The starting design was a 118-residue nanobody that had no reliably modelled position on its target, a response regulatory domain-containing protein from Chloroflexota.

Target sequence: MTRVFLADSQPDVRSAMRLLLKDLNMQVVGDAADWPTTLSQAFGTQPDLLVVDWDLIPHDTSLRELRATCPAAVVIVLISHLDARKQAALSAGADSFISKGDTPVRIAERLRAAAANIIQP

Starting nanobody: QVQLVETGGGLVQPGGSLKLSCAASGSISIIFQMGWYRQAPGKQRELVATMNLLISTKSEDSVKGRFTISRDNAKNTVYLQMNSLKPEDTAVYYCNAEQLSGGITNYWGQGTQVTVSS

In silico complex, binder last:
């Protein structure tokens, strides 16, 4: 079962993602509302998949610190403004992105594709 | 198995306001998206506004700045606050819900009439 860590400042988004991930047979192993908590708790939980809101990531920060913390994890970035932030998320080192405005089918496809790319023990 | 009940329609003067409500009931798991469509006589049903579970919204350009969609996930209820109403907003307003449970299922309400007239 894919182990997922959620990071988003909005509790409603975290709750919604928990329901969606459960429907996809994935396990939420933790969540956080701020970047420092994300780093420390991702280290403690060692998830397979990190789903992180772009707005939570400090400006001009690459995802290298998160990747050093969870080297085997796939990192997906949630974005609210697809055209403006898609390239920035990829340049910061995300493996892929999900637009919060996408259809449920497309969001599910992106999550499933990320899970398929996880190196299993 | 999901039923949608719209309320809040009616007759209002130009420049007036109405608030539509739509409550989902029945066997409810995940309702990914809720929203409002409208259909004027002789026209096709058109999108007014939607809000998905991730709090992302879409709305028609002609209603931006005048209509505000909101959602109460605990009650499976979506609202449409309609301000600065114009005669061209006259239509039957339909609630829509997209349920995610192994696939996508769409539900529609019966509609509520909104009439904007002097």

Residues are numbered sequentially along each chain, not by an antibody scheme. All structures and outcomes here were computed, and none was confirmed by experiment. Each candidate carried one swap in the nanobody and was compared with the baseline, the best design up to that point.

The first candidate, L100N in CDR3, lowered predicted affinity. Neither the leucine version nor the more polar asparagine version settled into a trustworthy pose, so contacts could not explain the difference.

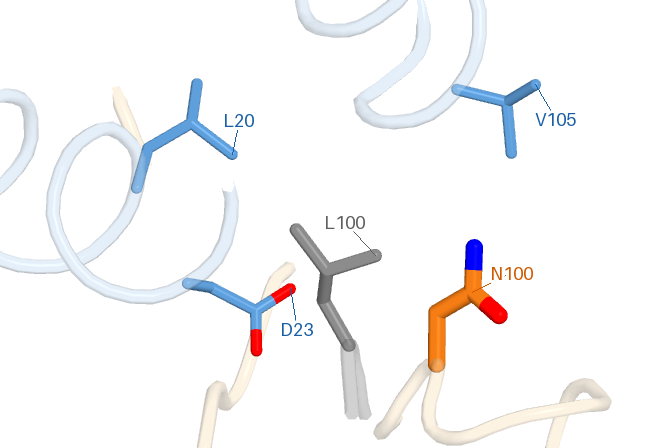
L100N near target L20, D23 and V105, with the old side chain in gray, the new one in orange and target residues in blue. Throughout, dashed lines are the polar contacts of just the one model drawn; the description keeps to bonds found in a majority of the models.

With I55R in CDR2, the modelled interface improved greatly. The previously unplaced nanobody now had a defined pose, in which R55 formed a salt bridge with target D12, hydrogen-bonded to Q10 and rested against V13. Arginine pairs a positive tip with a long, partly nonpolar stem, which probably suited an acid beside a valine. This became the baseline.

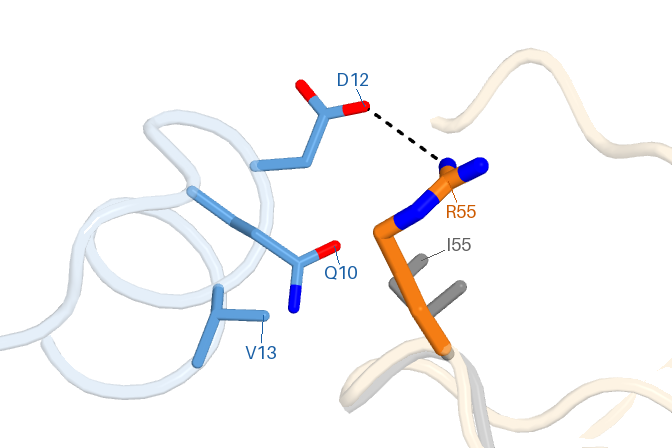
I55R with target Q10, D12 and V13.

I30L, in CDR1, brought a large predicted loss. Isoleucine had lain against target L19 and D23, whereas leucine kept only L19. The two side chains are the same size but branch at different points, so shape seemed to matter here.

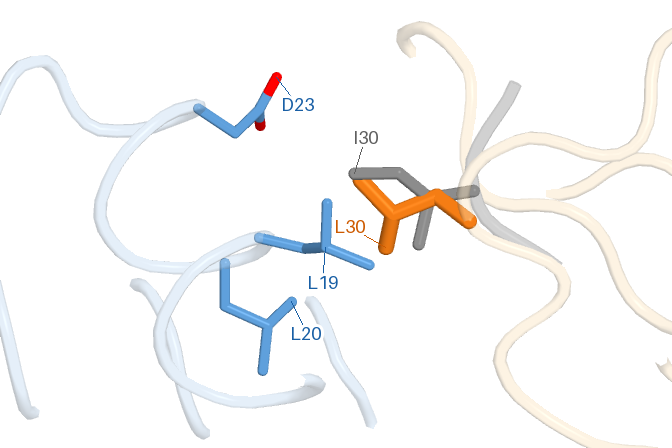
I30L with target L19, L20 and D23.

Nearby in CDR1, F32Y made the modelled interaction much weaker. Phenylalanine had nestled among target L20, P104 and I107. Tyrosine kept the first two and added a hydrogen bond to the backbone of target D102, but lost I107. Accommodating the hydroxyl may have drawn the ring away from its best hydrophobic fit.

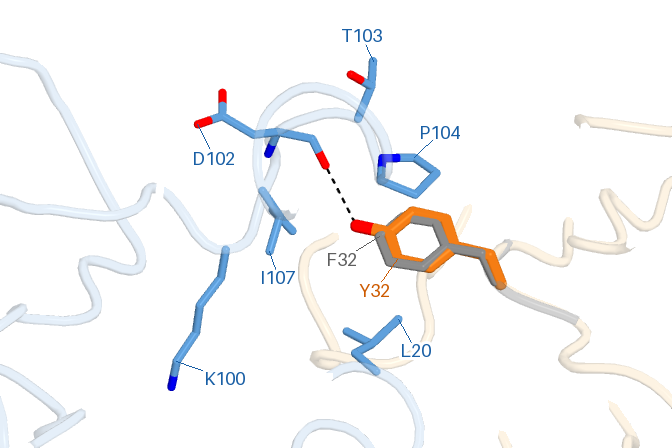
F32Y with target residues including L20, D102, P104 and I107.

Predicted affinity rose with Q33E, also in CDR1. Neither glutamine nor the negatively charged glutamate touched the target consistently, so the contacts left the gain unexplained. E33 joined R55 in the baseline.

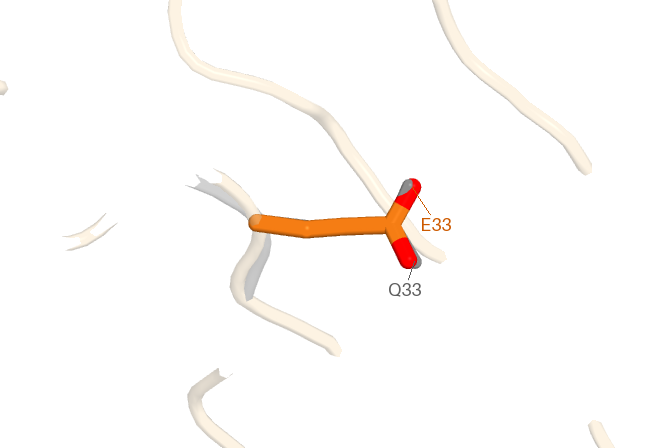
Q33E, with no target residue close enough to be drawn.

I30L was then tried on this updated baseline, and the modelled interface deteriorated sharply. Leucine again held target L19 but let go of D23, and the nanobody's L53 also parted from target L20. The same result on two backgrounds supported a preference for isoleucine's shape.

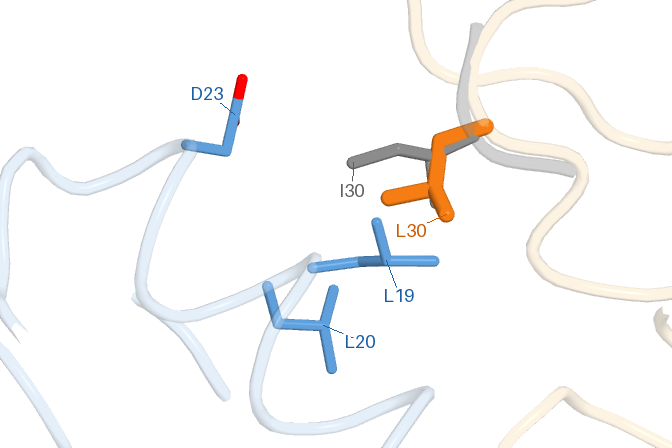
I30L in the E33 background, with target L19, L20 and D23.

In CDR3, L100D was predicted to weaken binding greatly. Leucine had leaned on target P104, but with aspartate the nanobody could no longer be placed with confidence. A short, charged side chain was probably a poor partner for proline's nonpolar ring.

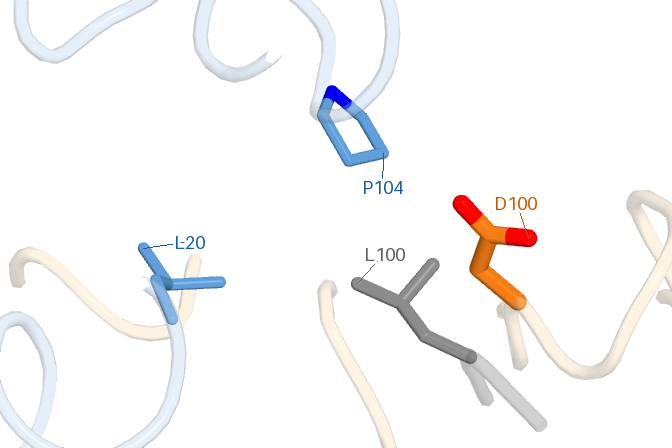
L100D with target L20 and P104.

S56D in CDR2 gave a predicted loss. Serine had touched target K100, and aspartate touched both K100 and G101, though without forming a salt bridge to the lysine. The cause was unclear, but an extra contact and a nearby opposite charge had not been enough.

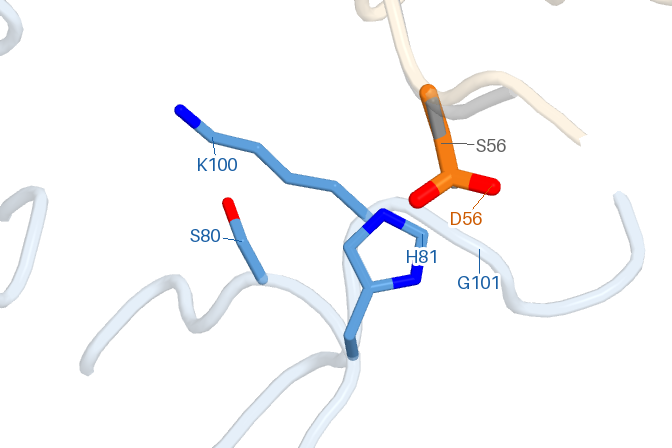
S56D with target S80, H81, K100 and G101.

Predicted affinity fell steeply with R55D. Arginine had paired with target D12 and lain against V13, while aspartate left the complex without a dependable pose. The CDR2 swap removed the salt bridge and probably put two repelling negative charges close together.

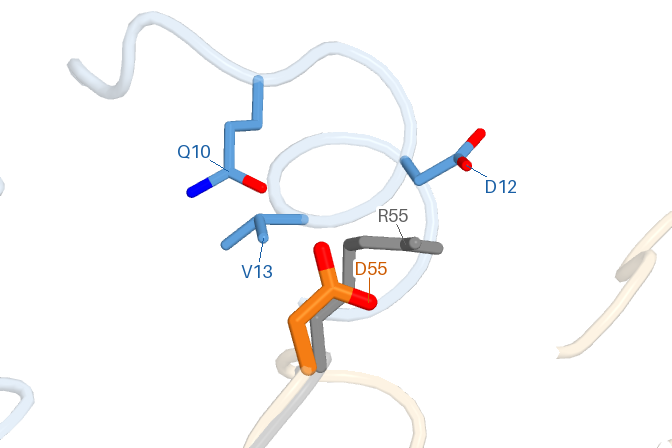
R55D with target Q10, D12 and V13.

For I104P in CDR3, the modelled interaction got far weaker. The nanobody's isoleucine had only grazed target P104 and V105, and proline made no lasting contact. Elsewhere, the nanobody's I30 lost target D23 and its L53 lost target L20. Proline restricts the backbone, so it may have reshaped the loop and shifted the wider fit.

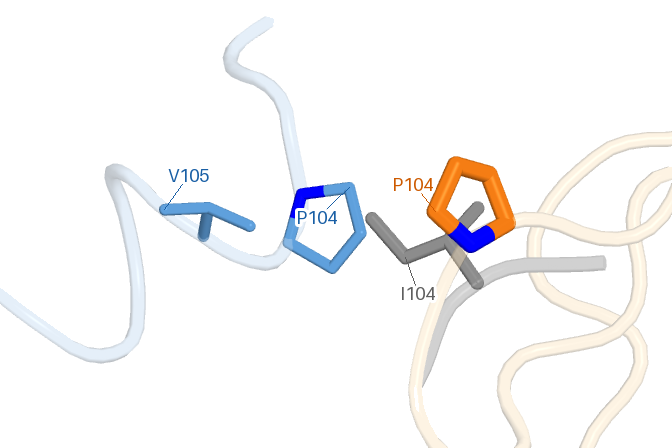
Nanobody swap I104P with target P104 and V105.

F32G produced a large predicted loss. Glycine has no side chain to replace the CDR1 ring's contacts with target L20, P104 and I107, and the pose became uncertain. This suggested that the phenylalanine served as an anchor.

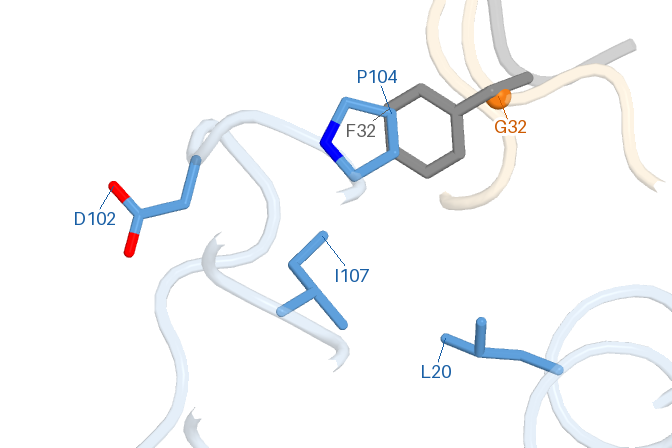
F32G with target L20, D102, P104 and I107.

The modelled interface deteriorated greatly with N52S in CDR2. Asparagine and serine both hydrogen-bonded to the backbone of target K100, but the neighboring nanobody residue L53 lost touch with target L20. The shorter serine may have needed a different loop position to make that bond, although the contacts alone did not account for so large a drop.

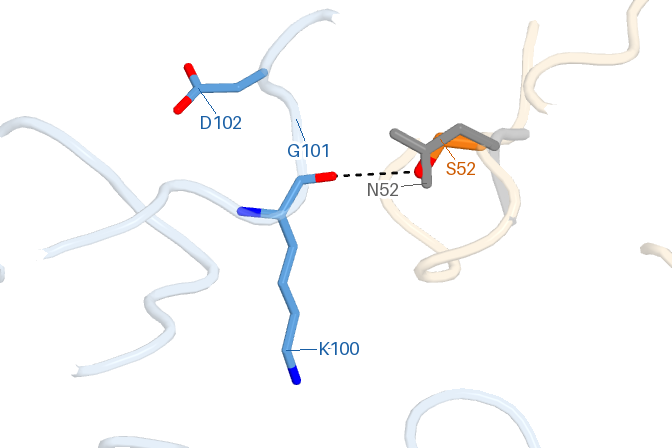
N52S with target K100, G101 and D102.

R55Y was predicted to weaken binding by a wide margin. Tyrosine touched target D12 and hydrogen-bonded to it, but arginine's salt bridge and V13 contact were gone, as was the contact between nanobody L53 and target L20. A neutral hydrogen bond apparently could not stand in for the charge pair.

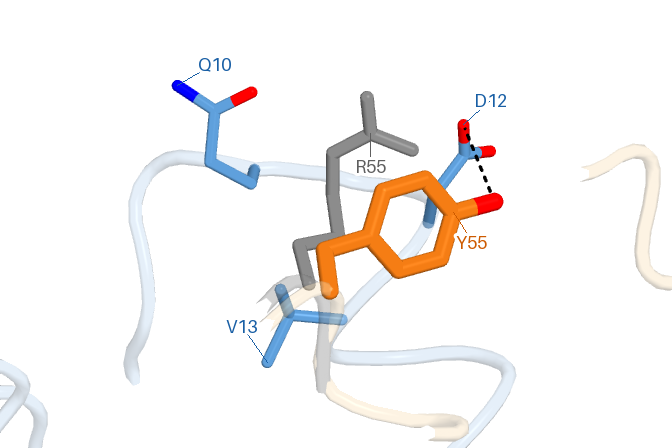
R55Y with target Q10, D12 and V13.

Next door in CDR2, L54F sent predicted affinity far down. Leucine had fitted against target M17 and K100, while phenylalanine yielded no reliable placement. The larger, rigid ring may simply have been too bulky for that space.

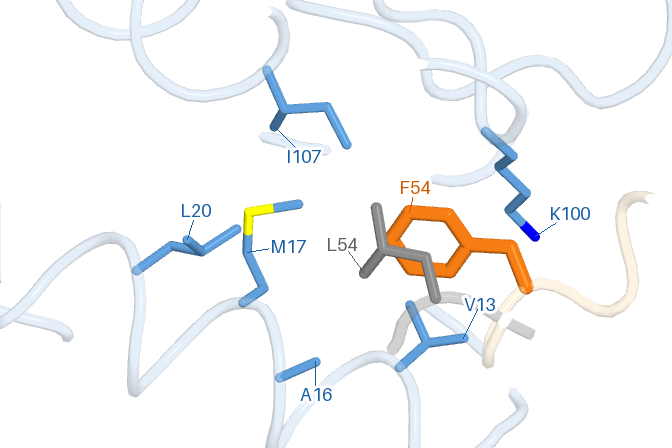
L54F with target residues including M17, L20 and K100.

With F32I, the modelled interaction became much weaker. Phenylalanine's grip on target L20, P104 and I107 gave way to an unresolved pose. Isoleucine is also hydrophobic, so the site seemed to need the reach and flat shape of the ring as well.

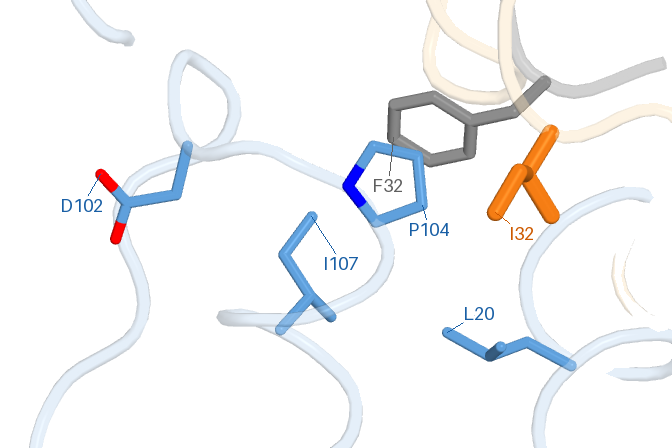
F32I with target L20, D102, P104 and I107.

L100Y in CDR3 delivered a predicted gain. Leucine had reached only target P104, whereas tyrosine covered both P104 and V105, and the nanobody's I104 now sat properly against the same pair. The broad ring plausibly helped the loop cover this nonpolar patch. The swap was kept even though nanobody L53 and S56 lost their respective contacts with target L20 and K100, showing that the L53–L20 contact was dispensable in this model.

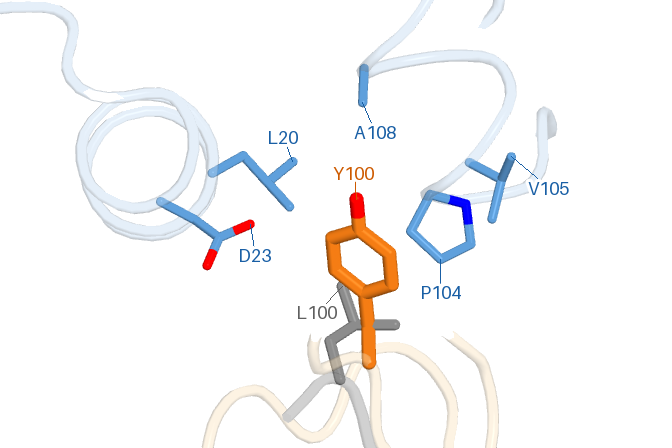
L100Y with target L20, D23, P104, V105 and A108.

That left Q33E+I55R+L100Y as the best design overall, with a confidently modelled interface and far stronger predicted binding than the start.

Final nanobody: QVQLVETGGGLVQPGGSLKLSCAASGSISIIFEMGWYRQAPGKQRELVATMNLLRSTKSEDSVKGRFTISRDNAKNTVYLQMNSLKPEDTAVYYCNAEQYSGGITNYWGQGTQVTVSS

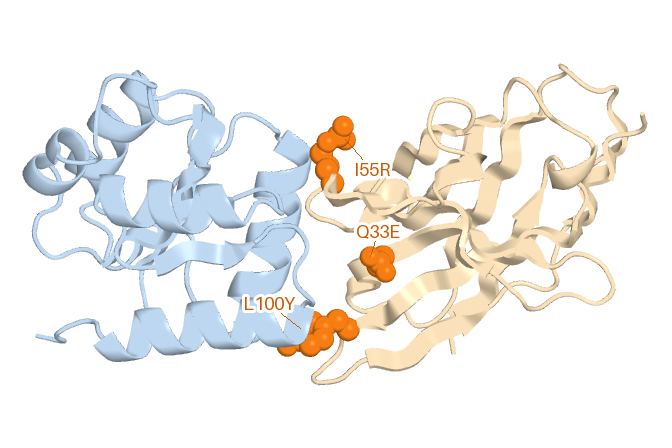
The whole final complex, with the target in pale blue, the nanobody in pale orange and the side chains that differ from the start as orange spheres.

For this target, the predictions favored closely fitted hydrophobic side chains alongside one salt bridge. In CDR2, they favored arginine at 55, long and positive, to meet target D12 and V13. Beside it, leucine at 54 fitted target M17 and K100, L53 rested on target A16, and asparagine at 52 bonded to the backbone of target K100. In CDR1, they favored phenylalanine at 32 against target L20, P104 and I107, and isoleucine at 30 against target L19, L20 and D23. Glutamate was preferred at 33, for no reason visible in the contacts. In CDR3, an aromatic tyrosine at 100 and isoleucine at 104 covered target P104 and V105.

The predictions disfavored aspartate at nanobody positions 55, 56 and 100, asparagine at 100, an uncharged residue at 55, a bulky ring at 54, proline at 104 and every replacement tried at 32. Even conservative swaps such as I30L, F32Y and N52S carried large predicted losses, so side-chain shape deserved as much attention as chemical class.